# Mutating a minibinder against the RNA-binding protein pno1

The target was pno1 from Drosophila pseudoobscura pseudoobscura: MEVENINVDAFVPAKKAQKRSAVNNQDTEMQVDQATGIEGLVAGSTQASAPPRAKRIKSELRKVSVPPHRYSSLKEHWMKIFTPVVEHMKLQIRFNMKARQVELRVGPETPDIANLQKGADFVKAFLCGFEVDDALALLRLEDLFVETFEIKDVKTLRGDHQSRAIGRLAGKGGRTKFTIENVTKTRIVLADSKIHILGSYQNIQLARRAICNLILGSPPSKVYGNLRSVASRLSERM

The starting design was an 81-residue minibinder: DDEEILRESYELMISYWDEMEEVLDSPDGTDEEVNAINRRYRPKKREIRAKARSKGLYIPPFYVPNDDDEDDEDGWYVPRR

All structures and binding outcomes described here were computed, not measured.

The site had two adjoining parts. The binder's first helix lay against a hydrophobic patch of target residues Y71, W78, F95 and M97, rimmed by positively charged K75, K98 and R100. The binder's long C-terminal loop ran past target helix residues F82 and V86 and onto the strands bearing Q92, I93, R94 and R105.

Each variant was made from the best design so far, the incumbent, and compared with it. Mutations always refer to the binder.

## S9F/W17F/I59P/V64A

S9F/W17F/I59P/V64A scored below the starting design and was dropped. Binder W17 had nestled among target K75, W78, F95 and M97, and V64 had also touched M97, while S9 and I59 made little or no contact. The variant could not be placed reliably, so its contacts were unknown. Shrinking two side chains around target M97 may have left that patch underfilled.

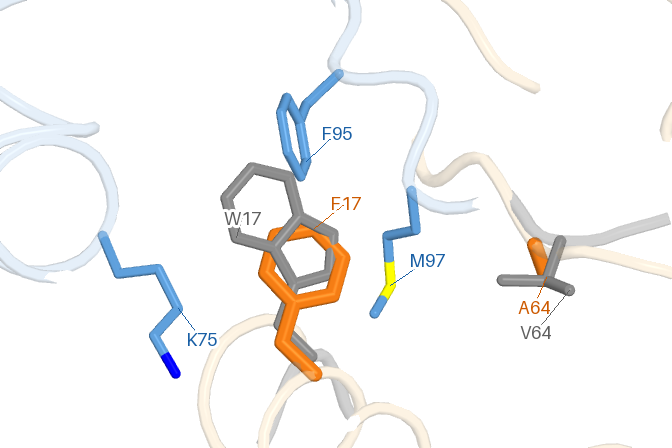
W17F and V64A near target K75, F95 and M97, with old side chains in gray, new ones in orange and target residues in blue. The close-ups each come from a single predicted structure, whose polar contacts are dashed; only those that persist from model to model count as bonds in the text.

## Y63R/P65E/D67Y/W76E

Y63R/P65E/D67Y/W76E gave a predicted loss. Binder W76 had spread across target L61, Q92 to R94 and E103 to R105. Glutamate gave up that packing, making only a backbone hydrogen bond to target N7 in a shifted pose. Binder R63 kept the backbone bond to target M97 but brought a positive charge close to R94. Either change could have hurt.

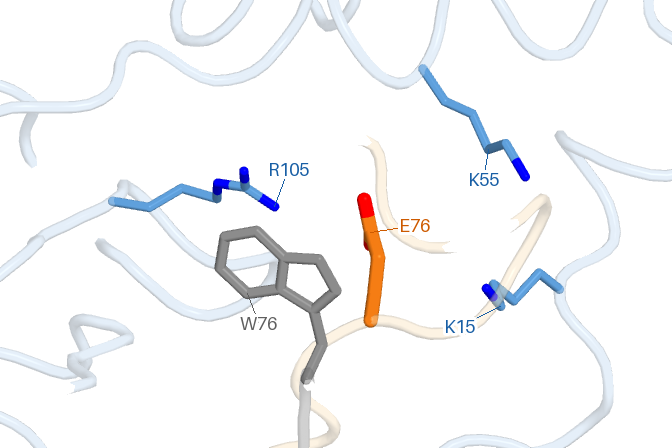
W76E with target K15, K55 and R105.

## E3K/E21I/G75Q/W76I

E3K/E21I/G75Q/W76I came out about level with the starting design, which stayed the incumbent. Binder I21 still leaned on target Y71, without glutamate's hydrogen bond or its salt bridge to K75, and I76 only grazed target Q92. The pose moved, bringing binder K3 against target E2 and V3. New contacts at that end may have offset the lost tryptophan packing.

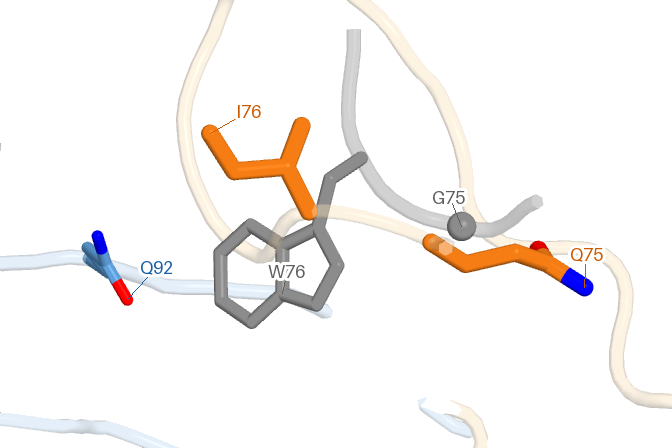
W76I and G75Q with target Q92.

## S9Q

S9Q scored far above the starting design and became the incumbent. Neither serine nor glutamine at this first-helix position held a steady contact with the target. Elsewhere, binder Y10 gained a hydrogen bond to the backbone of target K75, W17 a backbone hydrogen bond to Y71, and M20 packing against K98, while salt bridges to target K75 and K98 disappeared.

These exchanges did not clearly explain so large a gain. Glutamine favors helices more than serine does, so a steadier first helix is one possibility.

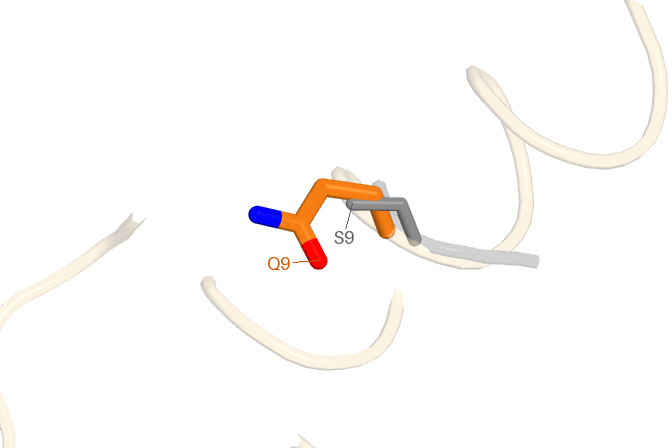
S9Q, with no target residue close enough to be drawn.

## Y10N/P60V/Y63R/D72E

With Y10N/P60V/Y63R/D72E came a large predicted loss against the S9Q incumbent. Binder P60 had rested on target M79 and F82, and Y63 on R94 and N96. In the shifted pose, V60 merely brushed target K55 and R63 had no steady partner. Binder N10 touched target M79 and E72 paired with R53, but these apparently could not replace the loop's ring-shaped side chains.

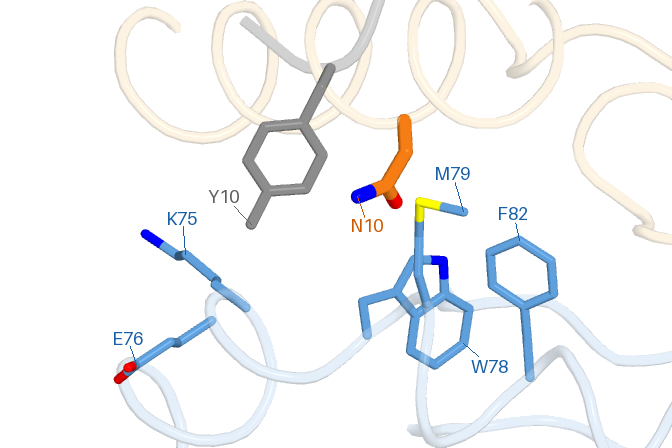
Y10N with target K75, E76, W78, M79 and F82.

## L24W/Y63M/D69W/E73Q

L24W/Y63M/D69W/E73Q fell far below the incumbent. Binder W24 met the same target residues as leucine had, M97 and K98. As the pose shifted, position 63 moved from target R94 and N96 to F95 and M97, and binder W69 reached F82. Neutral Q73 lost the salt bridges to target K58 and R105. The added hydrophobic bulk seemed a poor trade for the loop's earlier arrangement.

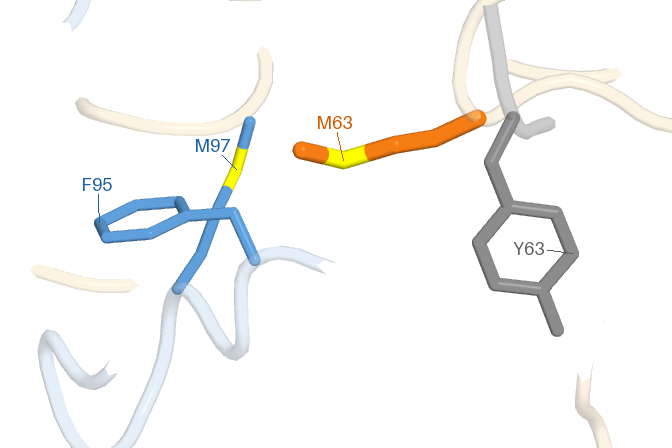
Y63M with target F95 and M97.

## Y10Q/L24D/Y63Q/G75D

Y10Q/L24D/Y63Q/G75D produced a large predicted loss, and no dependable bound structure emerged. Binder L24 had covered target M97 and K98, and Y63 had lain along R94 and N96. Aspartate is short, charged and costly to bury against methionine, which made L24D a plausible culprit, though both tyrosines were removed in the same step.

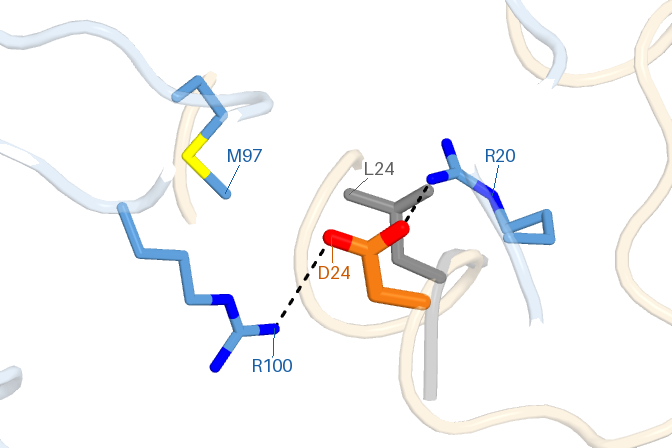
L24D with target R20, M97 and R100.

## W17F/Y63N/D67W/D69Q

W17F/Y63N/D67W/D69Q scored far below the incumbent, and its position on the target was uncertain. Binder D67 and D69 had contributed little contact, so W17 and Y63 were the likelier sources of trouble. Phenylalanine offers less surface than tryptophan to span target K75, W78, F95 and M97, and asparagine has no ring to lay against R94.

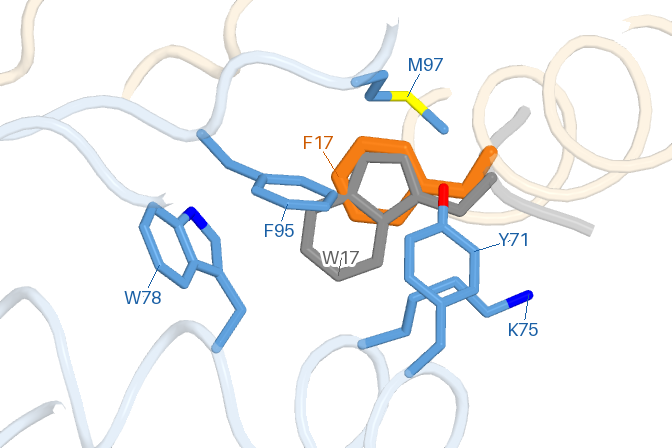
W17F with target Y71, K75, W78, F95 and M97.

## I14W/Y63L/D69Y/V78Q

The result for I14W/Y63L/D69Y/V78Q was a predicted loss. Despite its size, binder W14 touched only target K75, as isoleucine had, and Y69 and Q78 made little or no contact. The pose shifted, and L63, like methionine before it, left target R94 and N96 for F95 and M97. Hydrophobicity alone did not appear to reproduce the tyrosine's role.

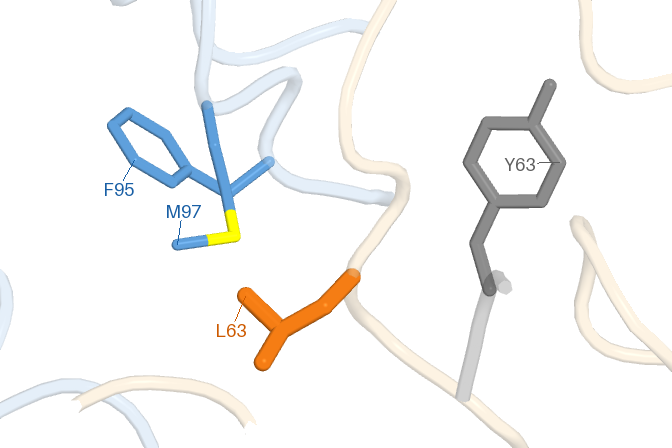
Y63L with target F95 and M97.

## W17F/D67Q/D71Q/P79V

W17F/D67Q/D71Q/P79V landed far below the incumbent. The two binder aspartates had only skimmed target lysines, whereas P79 had sat against target V86 and W17 in the hydrophobic patch. Like both earlier variants with W17F, this one lacked a trustworthy pose. The recurrence among different companions pointed to the tryptophan, although it was never changed alone.

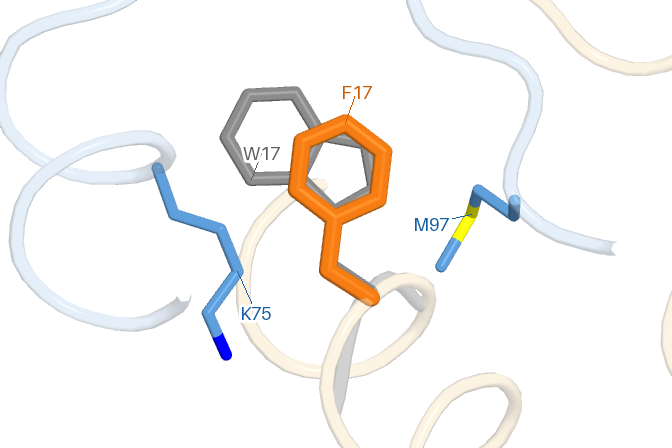
W17F with target K75 and M97.

## Y10E/M13Q/E21I/E33V

Y10E/M13Q/E21I/E33V made no appreciable predicted difference and was not kept. Binder E10 lost the hydrogen bond to target K75's backbone, Q13 scarcely reached W78, and position 33 stayed out of contact. Binder I21 lay against target Y71 and K75, while Y16, W17 and L24 picked up packing. The contacts of Y10 and M13 therefore looked replaceable.

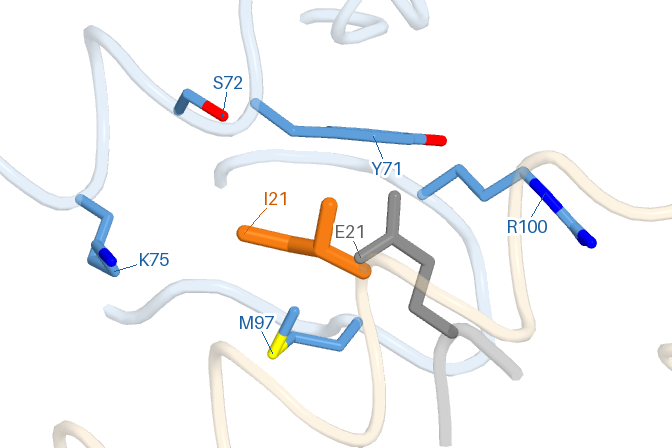
E21I with target Y71, S72, K75, M97 and R100.

## D25M

D25M roughly tied with the incumbent and was set aside. At the end of the first helix, it exchanged a salt bridge with target R100 for packing against Q18, K19, R20 and P68. Other contacts rearranged too, but the tie suggested that this position did not need a negative charge.

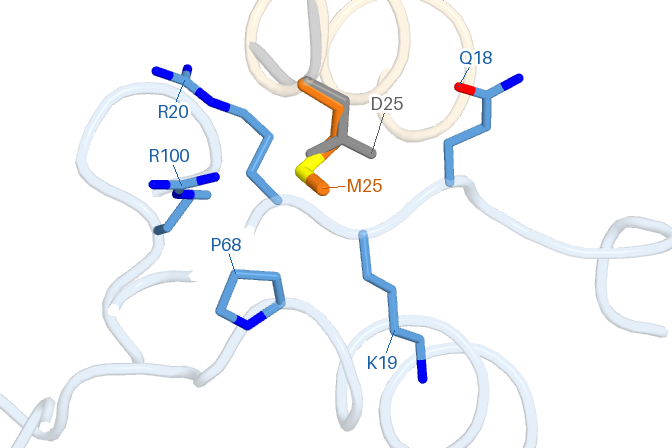
D25M with target Q18, K19, R20, P68 and R100.

## M20Y/E73Q/Y77F/R81H

A large predicted loss followed M20Y/E73Q/Y77F/R81H. Several new contacts looked attractive: binder F77 met target W78, F82 and I93 and formed a backbone bond with I93, while H81 hydrogen-bonded to E109. However, binder Q73 kept only a hydrogen bond to target R105 in place of its salt bridges, and W17 and E21 lost touch with M97. The bulkier Y20, still on that methionine, may have crowded its neighbors away.

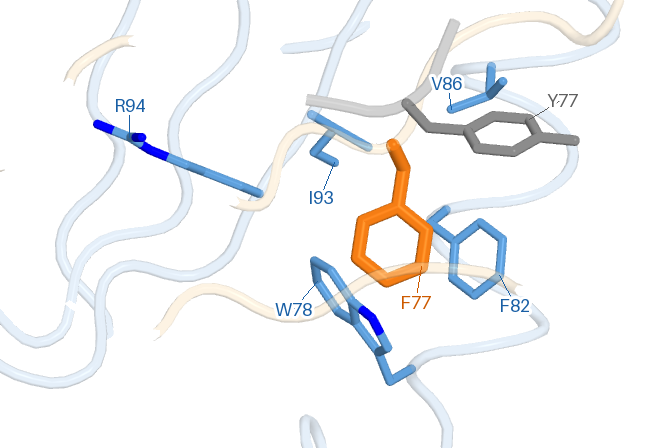
Y77F with target W78, F82, V86, I93 and R94.

## E73D

E73D scored about the same as the incumbent, so glutamate stayed. The shorter aspartate lost the salt bridges to target K58 and R105 and hardly reached the latter. Those bridges thus seemed dispensable, and their loss was unlikely by itself to explain the two variants containing E73Q.

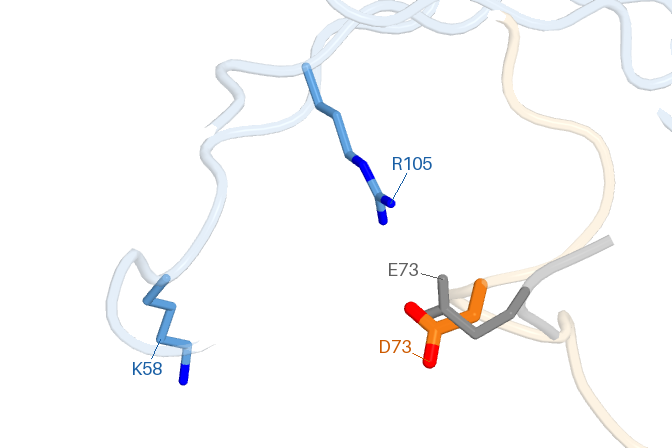
E73D with target K58 and R105.

## E21I/N66R/Y77V/R80P

E21I/N66R/Y77V/R80P delivered a predicted gain, and all four mutations joined S9Q in the incumbent. Binder V77 kept tyrosine's contacts with target F82 and V86 and added a backbone-to-backbone hydrogen bond with I93. Valine favors extended backbones, which may have suited pairing with this strand. Nearby, binder V78 settled onto target Q92 and P79 onto K90.

Binder I21 offered target Y71 and M97 a nonpolar partner, while R66 and P80 made little or no contact. No single mutation could take the credit: E21I had appeared in two level variants, and the I93 bond in a losing one.

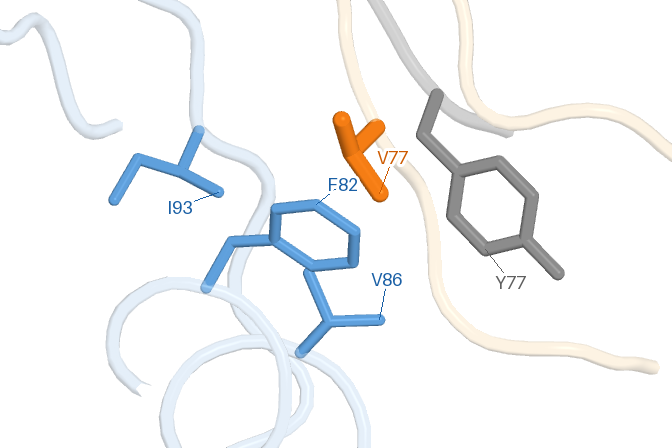
Y77V with target F82, V86 and I93.

## L6R/I14S/D25L/T30S

L6R/I14S/D25L/T30S scored above the updated incumbent and replaced it. Binder L25 traded the salt bridge with target R100 for packing against P68 and Y71, and S14 hydrogen-bonded to target K75 where isoleucine had simply touched it. R6 and S30 had no steady partners.

The pose shifted, bringing binder Y16 onto target M97, W17 onto L74 and L24 onto Y71. Binder I21, L24 and L25 now formed a hydrophobic cluster around that tyrosine. Since D25M alone had been neutral, any benefit may have depended on leucine's shape or on the accompanying mutations.

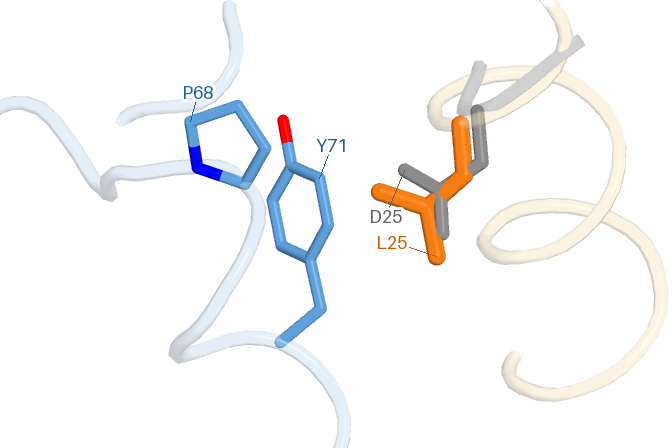
D25L with target P68 and Y71.

## The resulting design

The best design carried L6R/S9Q/I14S/E21I/D25L/T30S/N66R/Y77V/R80P: DDEEIRREQYELMSSYWDEMIEVLLSPDGSDEEVNAINRRYRPKKREIRAKARSKGLYIPPFYVPRDDDEDDEDGWVVPPR

It scored far above the starting design, and its interface was predicted with confidence.

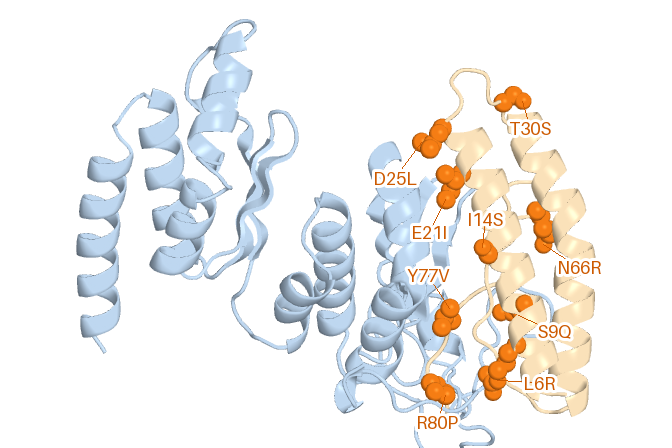
The whole final complex, with the target in pale blue, the binder in pale orange and side chains that differ from the start as orange spheres.

## What pno1 wanted from a binder

Along the first helix, the predictions favored tryptophan at binder position 17, spanning target L74, K75, W78, F95 and M97. Beside it, they favored nonaromatic hydrophobic side chains at 20, 21, 24 and 25, covering target M97, Y71 and P68. Polar S14 and acidic D18 suited target K75 at the rim. Glutamine at 9, outside the interface, was the only mutation to give a predicted gain on its own.

In the loop, the favored arrangement placed binder Y63 against target R94 to N96, and V77 against F82 and V86 with its backbone paired to I93. Binder W76 covered the strand surface and P79 rested by target V86 and K90, although one variant lost W76 at no net cost.

The predictions argued against shrinking W17 or replacing Y63, since every variant doing either scored lower, always alongside other mutations. More tentatively, they disfavored acidic residues at 24 or 76 and bulky aromatics at 20 or 24. The salt bridges from binder positions 25 and 73 could each be given up with little predicted change, so preserving the hydrophobic fit appeared to matter more than keeping those charge pairs.